# A minibinder against a TOBE domain, edit by edit

The binder covers a patch of mixed character on its target, the TOBE domain-containing protein from Paenibacillaceae. Strands offer greasy side chains and exposed backbone, neighbouring loops add charge, and a helix contributes an acidic group. A good partner must therefore supply both oily and polar side chains, each in the right place. The binder is a 94-residue minibinder that does most of this work with its first two helices.

Target sequence: MGSYNVLSRMDALKLFGKVDGAAQSFAIRPESVVLLKESAESLGTDRRIAAGMIRSVSILGNVIRYGVEAAGVRLTIDALNDGRTLPLAERSLVLLALDESQLLQLEKEGA

Starting binder sequence: DEDEEEEEEAIKQFIKLVLAVLKALKKSGSKRAKRNFKLLFIVVFEILKASGTSKELAAWLEENEEKAEEINDDEEFRKIIKEFEEELEKYLAQ

In silico complex, binder last:
């Protein structure tokens, strides 16, 4: 399993507004959540937007890993580090573009 | 005081981002674009109420809250989003 954000159904509802199916747990990859910037603002026409705040910043080579709090949910978001723009600072206010098709339903083991 | 100055700068940078997104949304009349406009409207309003940084922009948002919530018409959408852009630009120019 790669690195994933694992969300309770409640947290997924807070971020996405509604979720399909009966799953009680969901996953979304850090690279599947997009921080809106000048070059990506058009994603706001096609995806659900959420507001959040940067809580941590880690530079992992080609990836900048942000800890973000949005709608009371903590997320890890990986953005490309192309070396051309400064990373967002802690406490920055941000907008996220969320793609419901990237939300994976997780099955519970047993019952 | 220094925390307040950092907060005000963070809000200004966020408003610049909102303005860029609004310009993209204005080109679209989709249901999702209108929903995202309503979200941005509410988010900016809540930030300004919590911070107390601009009474003029907050007052405009309060006055127009019902109109923004009930938009389904493309002409009304373009009109209010243009007004919102203008109010944000006024805020940034201060």
């Amino acid at each position: 399993m790669g690195s994933y954000n694992v969300l309770s159904r409640m947290d997924a509802l807070k971020l996405f507004g509604k979720v399909d199916g009966a799953a009680q747990s969901f996953a979304i990859r850090p690279e599947s959540v997009v921080l809106l910037k000048e070059s990506a603002e058009s994603l706001g026409t096609d995806r659900r937007i959420a507001a959040g705040m940067i809580r941590s910043v880690s530079i992992l080579g080609n990836v900048i890993r942000y800890g973000v709090e949005a709608a009371g949910v903590r997320l890890t978001i990986d953005a490309l580090n192309d070396g051309r723009t400064l990373p967002l600072a802690e406490r920055s206010l941000v907008l996220l573009a969320l793609d419901e098709s990237q939300l994976l339903q997780l099955e519970k083991e047993g019952a | 005081d220094e925390d307040e100055e950092e907060e005000e700068e963070a809000i200004k940078q966020f408003i610049k981002l909102v303005l860029a997104v609004l310009k993209a949304l204005k080109k679209s009349g989709s249901k999702r674009a209108k929903r995202n406009f309503k979200l941005l409207f509410i988010v900016v309003f809540e930030i300004l109420k919590a911070s107390g940084t601009s009474k003029e922009l907050a007052a405009w948002l309060e006055e127009n809250e019902e109109k923004a919530e009930e938009i389904n018409d493309d002409e009304e959408f373009r009109k209010i989003i243009k007004e919102f852009e203008e109010e944000l630009e006024k805020y940034l120019a201060q």

Every structure here is a computed prediction, and so is every verdict on binding, which rests on how the modelled interface scores; nothing has been measured in a laboratory.

In the starting model, binder F14 on helix 1 packs against the target's L93, V94 and L95, and binder L17 sits beside L36, K37 and L95. On helix 2, binder R32 forms a salt bridge with the target's E100 and an H-bond to the backbone of D46. Binder N36 makes H-bonds to the backbone of G44, R47 and I49. Binder L39, L40 and V43 add greasy contacts with I49, L95 and A51 respectively. In what follows, the parent sequence is the best design so far.

## F14I, R35Q, N36I and L40W

This design changes F14I on helix 1 and R35Q, N36I and L40W on helix 2. It underperforms the parent sequence by a wide margin in silico, so the parent stays. The model finds no placement it trusts, so the new contacts cannot be read. One likely factor is N36I: isoleucine's side chain cannot form the H-bonds that N36 makes to the target's backbone. The other three edits may matter just as much.

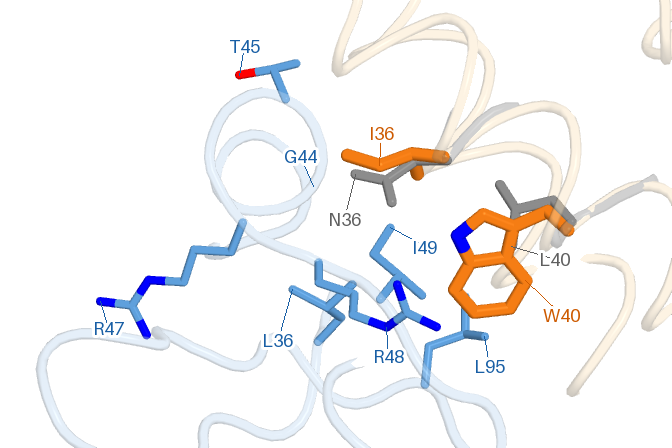
Binder edits N36I and L40W near the target's G44, R47, I49 and L95, with the old side chains in gray, the new ones in orange and the target's residues in blue. These views use one predicted model apiece and draw its polar contacts as dashes; the description keeps to bonds found in a majority of the models.

## K16R, A24H, S28R and L39Y

Here K16R, A24H and S28R fall on helix 1 and L39Y on helix 2. The design outperforms the parent sequence in silico, and all four edits carry forward. H24 now packs on the target's L43, where A24 touched E41. R28 forms a salt bridge with D46, and R16 only grazes E38. Y39 keeps the old contact with I49, reaches A50 and A51, and adds an H-bond to the backbone of A51. The gain plausibly reflects larger side chains that add polar contacts, but the edits arrive together and cannot be ranked.

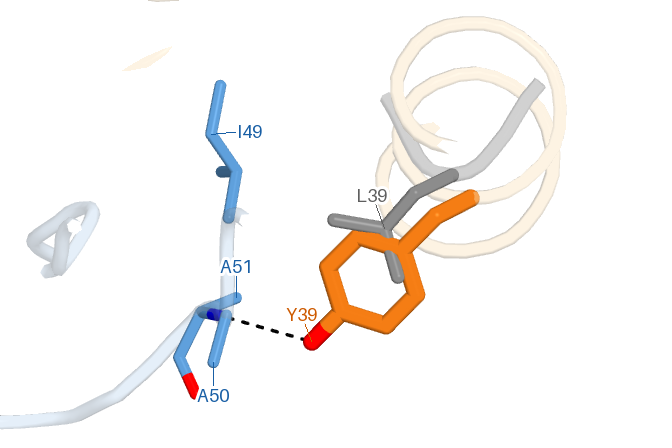
Binder edit L39Y beside the target's I49, A50 and A51.

## A20S, R35K, L40V and V43A

The edits are A20S on helix 1, then R35K, L40V and V43A on helix 2. Together they are predicted to impair binding severely, and the parent sequence is kept. S20 gains an H-bond to the backbone of the target's A40, but K35 loses R35's packing on R48 and its H-bond to the backbone of I49. V40 leaves L95 for I49, and A43 makes only slight contact with A51. Smaller side chains at 40 and 43 probably fill the greasy surface less well, though no single edit can be blamed.

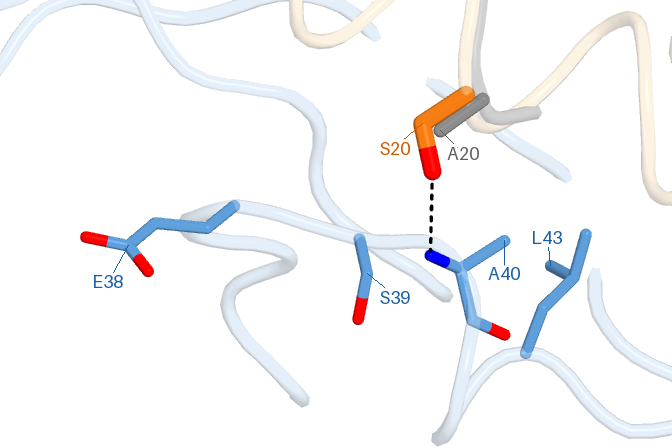
Binder edit A20S near the target's E38, S39, A40 and L43.

## D1S, A10R and E85M

D1S lies in the binder's leading loop, A10R on helix 1 and E85M on helix 4. This design is predicted to improve binding over the parent sequence, and its three edits are kept. Positions 1 and 85 have no steady contact with the target before or after. R10, by contrast, now packs on the target's R91, where A10 touched nothing. Two positive charges sit close together there, which is normally unfavourable, so any benefit more likely comes from the long side chain's packing. That remains a guess, since A10R is not tested alone.

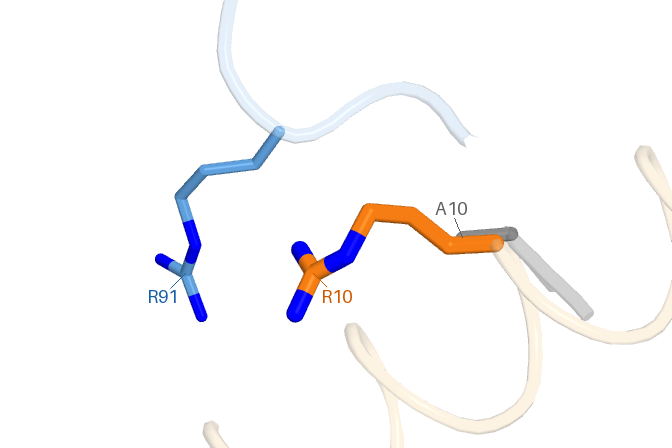
Binder edit A10R beside the target's R91.

## R10K, F14Y, R16K and N36T

Helix 1 takes R10K, F14Y and R16K, and helix 2 takes N36T. The design falls far below the parent sequence in silico and is set aside. Y14 keeps F14's packing on the target's L93, V94 and L95, and even adds an H-bond to the backbone of V94. T36 still packs on I49 but loses N36's H-bonds to the backbone of R47 and I49. K10 no longer packs on R91. The lost polar contacts at position 36 offer a plausible reason, with the other edits as possible contributors.

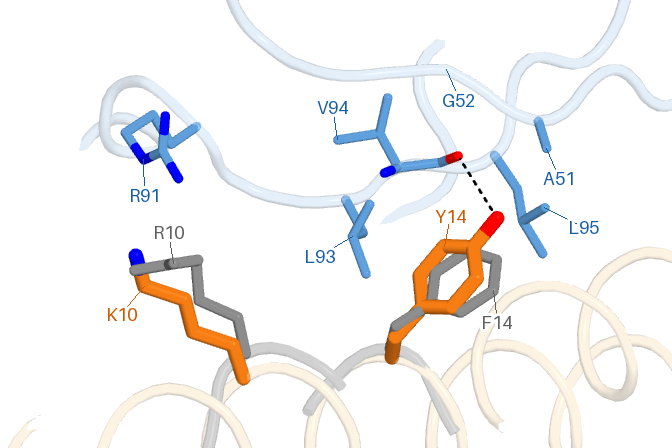
Binder edits F14Y and R10K near the target's R91, L93, V94 and L95.

## A20G, V21A and E62K

A20G and V21A are neighbours on helix 1, while E62K sits on helix 3. The design performs about as well as the parent sequence in silico, so nothing is carried forward. G20 touches the target's E38 more lightly than A20 did, and A21 gives up V21's light contacts with L36 and L43. E62 and K62 both lack a steady target contact. The trimmed side chains were small to begin with, which may be why little changes; F14 also picks up contact with A51.

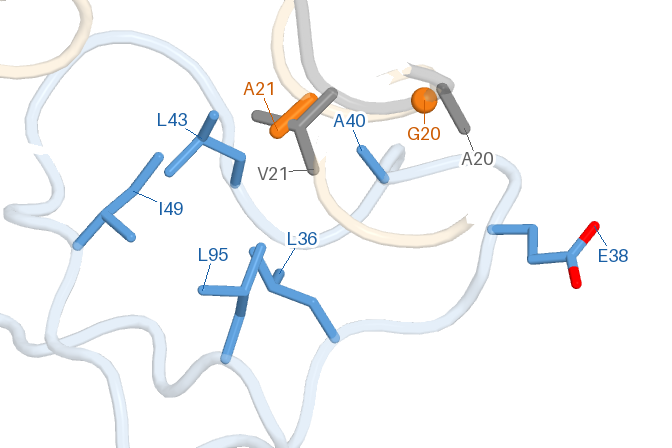
Binder edits V21A and A20G near the target's L36, E38, L43 and L95, shown with the E62K design.

## F14M, R16N, H24E and A33I

F14M, R16N and H24E alter helix 1, and A33I alters helix 2. Binding is predicted to suffer badly, and the parent sequence remains in place. No reliable pose emerges, so only the parent's contacts can guide us. There, F14 packs on the target's L93, V94 and L95, and H24 on L43 and G44. Methionine lacks phenylalanine's flat aromatic ring, which may weaken that packing, but four simultaneous edits leave the cause open.

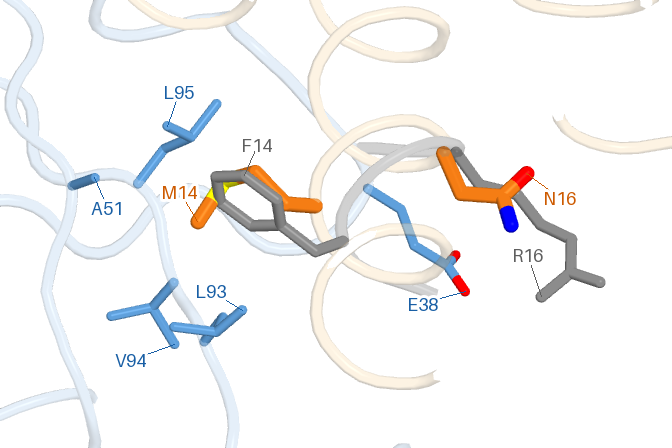
Binder edits F14M and R16N near the target's E38, L93, V94 and L95.

## R10I, L17F, A33G and L40Y

This design combines R10I and L17F on helix 1 with A33G and L40Y on helix 2. It underperforms the parent sequence heavily in silico, and none of it is retained. In the parent, L17 packs on the target's L36, K37, E38, V94 and L95, and L40 on L95. Both edits replace leucine with a bulkier aromatic residue, which may not fit a surface already well matched to leucine. The model settles on no dependable pose, so this cannot be checked.

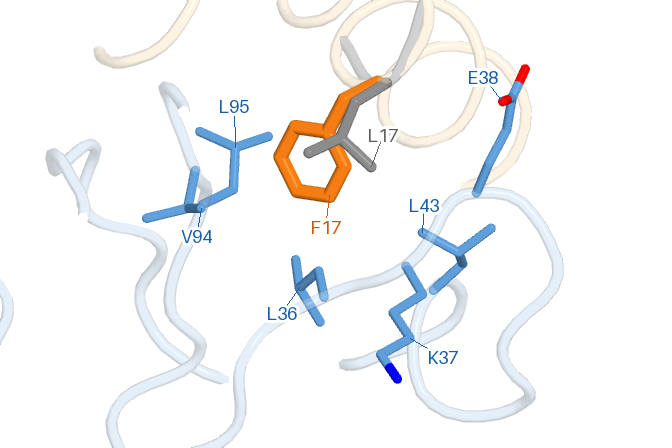
Binder edit L17F, laid onto the earlier design's pose, near the target's L36, K37, E38 and L95.

## F14W, R32H, R35W and Y39I

F14W is on helix 1; R32H, R35W and Y39I are on helix 2. The design is predicted to bind less well than the parent sequence, which therefore stands. W14 loses contact with the target's V94. H32 keeps its H-bond to the backbone of D46 and gains one to R48, but R32's salt bridge with E100 disappears. W35 packs on G17 and R48, while I39 retains only I49 of the three residues Y39 packs on. Losing the charge pair with E100 is one reasonable explanation among several.

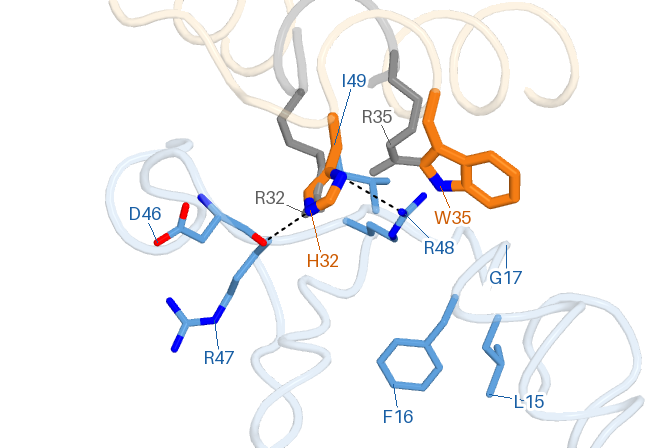
Binder edits R32H and R35W near the target's G17, D46, R47 and R48.

## A20G, V21A and L57F

The helix 1 pair A20G and V21A returns, now joined by L57F on helix 3. In silico, the design is level with the parent sequence, which is left unchanged. The pair again makes only light contact with the target, and position 57 makes none, whether leucine or phenylalanine. Binder Q13 gains an H-bond to E38 while S30 loses one to D46. Such small exchanges may simply offset each other.

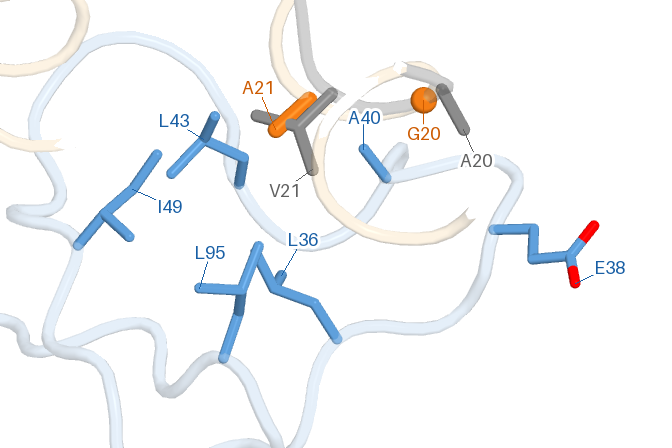
Binder edits V21A and A20G near the target's L36, E38, L43 and L95, shown with the L57F design.

## V18F, R28L and R32E

V18F and R28L change helix 1, and R32E changes helix 2. The result underperforms the parent sequence in silico, so the edits are dropped. F18 does pack on the target's L95, which V18 only brushes. L28, however, loses the H-bond that R28 makes to the backbone of G44 in this parent. E32 loses the salt bridge with E100 and the H-bond to the backbone of D46. Placing a negative charge near the acidic D46 and E100 is probably unfavourable, though R28L may share the cost.

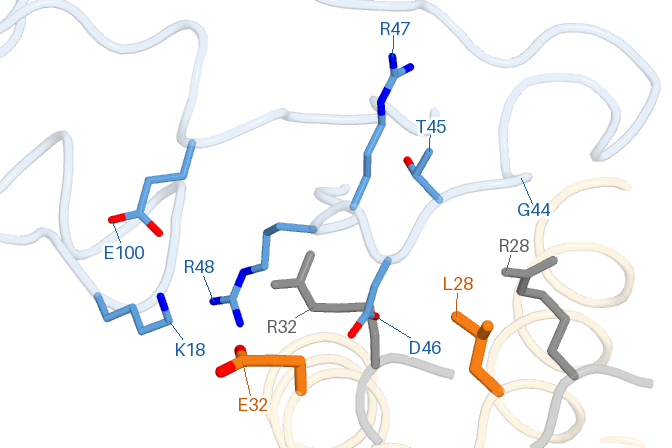
Binder edits R32E and R28L near the target's K18, G44, D46 and E100.

## F14I, R35Q and N36Y

F14I on helix 1 is combined with R35Q and N36Y on helix 2. Predicted binding drops sharply, and the parent sequence holds its place. The binder also shifts on the target. I14 still packs on L93, V94 and L95, and Y36 packs on L43, R47 and I49 with an H-bond to the backbone of T45. It gives up N36's H-bonds to the backbone of R47 and I49, while H24 loses L43 and G44. Tyrosine's greater size may help displace the binder, but the shift cannot be pinned on one edit.

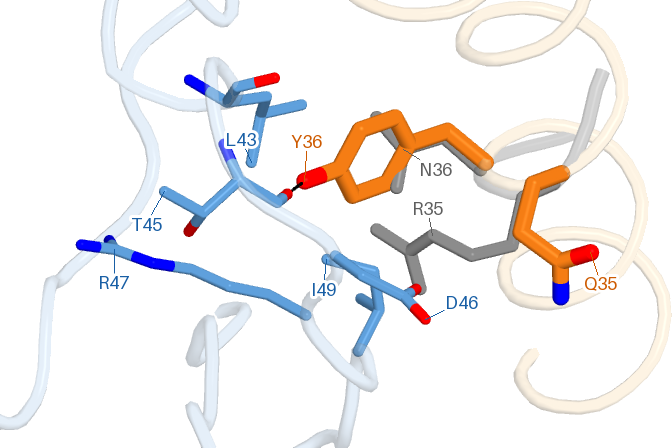
Binder edits N36Y and R35Q, with the old binder laid onto the new pose, near the target's L43, T45, R47 and I49.

## F14Y, R16Q and R32E

F14Y and R16Q sit on helix 1, R32E on helix 2. This design is predicted to impair binding relative to the parent sequence, and it is not adopted. Y14 again retains F14's packing and gains an H-bond to the backbone of the target's V94, so its contacts do not account for the loss. E32 still packs on D46 but loses the salt bridge with E100 and the H-bond to D46's backbone. Acid facing acid is a sensible suspect, if an unproven one.

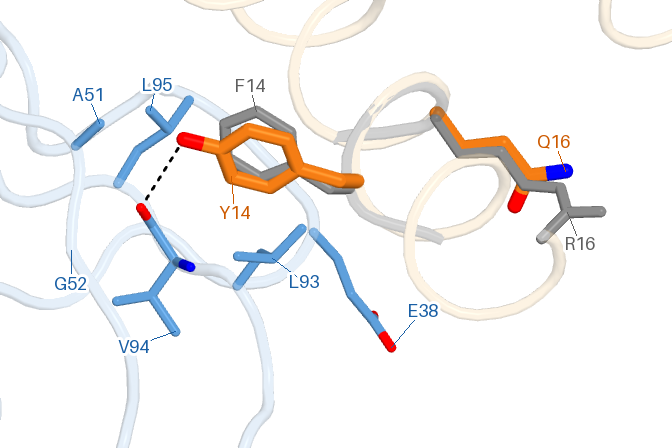
Binder edits F14Y and R16Q near the target's E38, L93, V94 and L95.

## F14H, L17Y, R32Y and Y39W

Helix 1 receives F14H and L17Y; helix 2 receives R32Y and Y39W. The design performs far worse than the parent sequence in silico, and the parent is retained. All four positions touch the target in the parent, but the variant yields no trustworthy pose. Tyrosine at 32 cannot replace arginine's positive charge opposite E100, and histidine is more polar than the phenylalanine that packs on L93, V94 and L95. Either could contribute, and the edits are not separated.

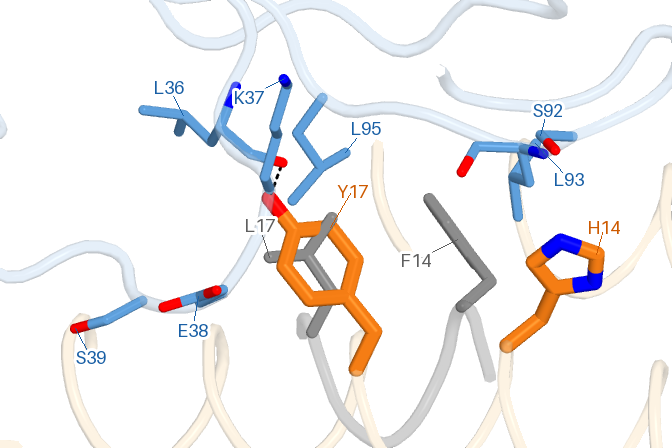
Binder edits L17Y and F14H near the target's L36, K37, L93 and L95.

## I11L, F14V and L17K

All three edits, I11L, F14V and L17K, lie on helix 1. They are predicted to impair binding greatly, leaving the parent sequence in force. I11 only skims the target's L93, whereas F14 and L17 pack firmly on the greasy surface around L95. L17K puts a charge where a greasy side chain sat, and F14V shrinks an aromatic contact, so poorer packing is a fair inference. The model offers no secure pose to confirm it.

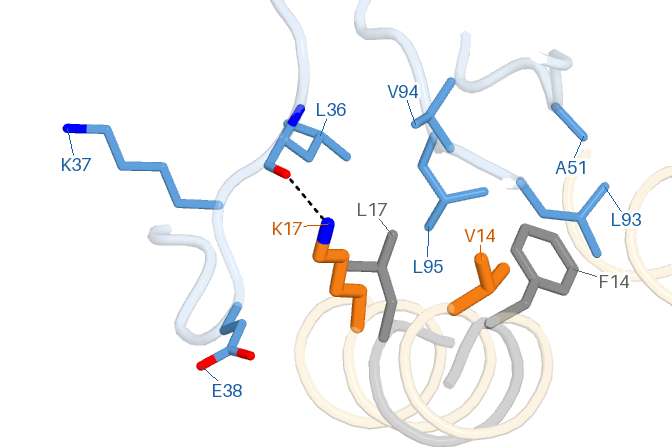
Binder edits L17K and F14V near the target's L36, K37, V94 and L95.

## R10D, V18M, N36W and Y39F

R10D and V18M are on helix 1, N36W and Y39F on helix 2. The design ranks well below the parent sequence in silico, so no edit advances. Its pose is too uncertain to interpret. What the parent had at stake is clearer: N36's H-bonds to the backbone of the target's R47 and I49, and Y39's to the backbone of A51. Phenylalanine lacks the hydroxyl that tyrosine offers for such a bond, and tryptophan is much larger than asparagine. Their separate effects remain unknown.

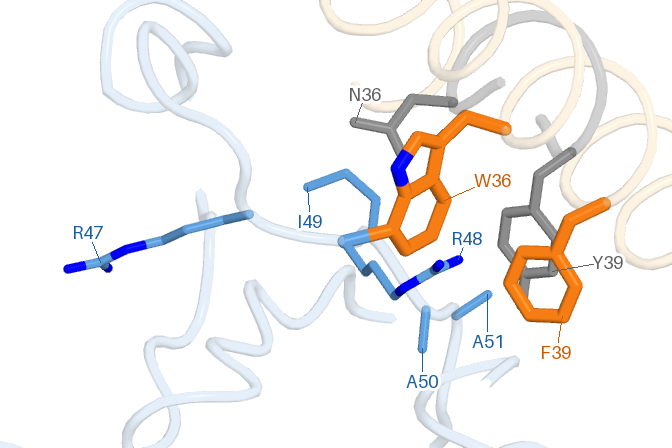
Binder edits N36W and Y39F near the target's R47, I49, A50 and A51.

## R10E, R16L and Y39F

R10E and R16L modify helix 1, and Y39F modifies helix 2. The design underperforms the parent sequence in silico, and the parent is kept. F39 still packs on the target's I49, A50 and A51, but its H-bond to the backbone of A51 is gone, a plausible cost of losing the hydroxyl. E10 makes only light contact with R91, S92 and L93, despite bringing the opposite charge to R91. L16, like R16, merely grazes E38.

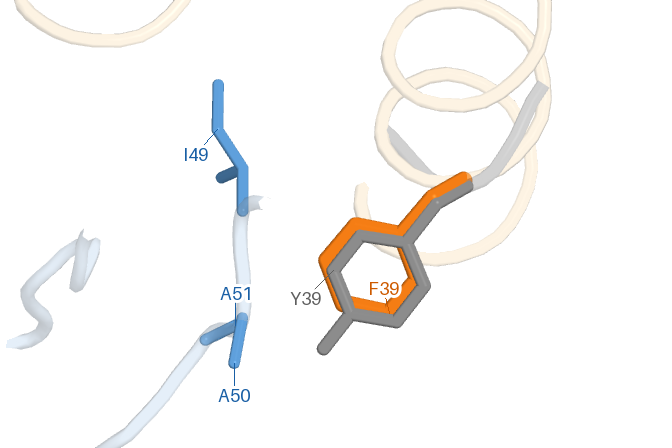
Binder edit Y39F beside the target's I49, A50 and A51.

## The final design

The overall best design is the one that combines K16R, A24H, S28R and L39Y with D1S, A10R and E85M. It is predicted to bind far better than the starting binder, and its modelled interface is confident.

Final binder sequence: SEDEEEEEERIKQFIRLVLAVLKHLKKRGSKRAKRNFKYLFIVVFEILKASGTSKELAAWLEENEEKAEEINDDEEFRKIIKEFMEELEKYLAQ

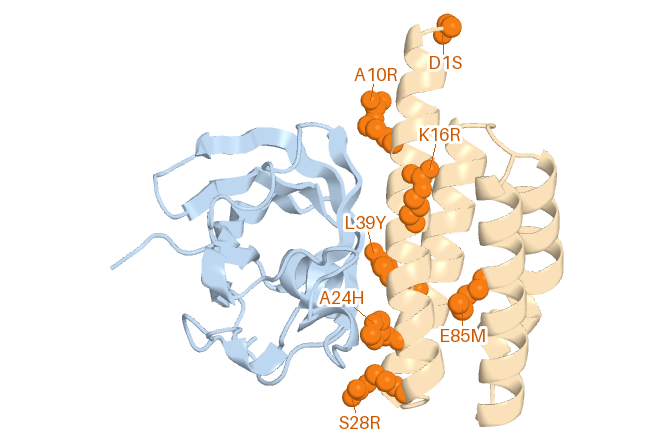
The whole final complex, with the target in pale blue, the binder in pale orange and the side chains that differ from the start as orange spheres.

## What this target wants from a binder

The predictions favor a greasy core flanked by well-placed polar side chains. On helix 1, the target's L93, V94 and L95 appear to want phenylalanine at binder position 14: every replacement, whether aromatic, aliphatic or histidine, appears in a losing design. Leucine is likewise favored at 17, where phenylalanine, tyrosine and lysine all accompany large losses. Leucine at 40 has a similar record against tryptophan, valine and tyrosine.

On helix 2, arginine at 32 suits the acidic D46 and E100; glutamate there looks especially unwise. Asparagine at 36 suits the exposed backbone of R47 and I49, and neither greasy, bulky nor threonine replacements fare well. Tyrosine at 39 combines packing on I49, A50 and A51 with an H-bond to the backbone of A51. Arginine at 35 also looks worth keeping, despite sitting near the target's R48.

Arginine at 10, histidine at 24 and arginine at 28 belong to the improved designs, but their individual value is unproven. Positions 20 and 21 tolerate glycine and alanine together, so they seem less demanding.

These lessons keep one large caveat: the edits always come in groups. The predictions favor preserving the greasy contacts and the H-bonds to the target's backbone, and avoiding acid beside D46 and E100. Testing single changes would show which positions truly matter.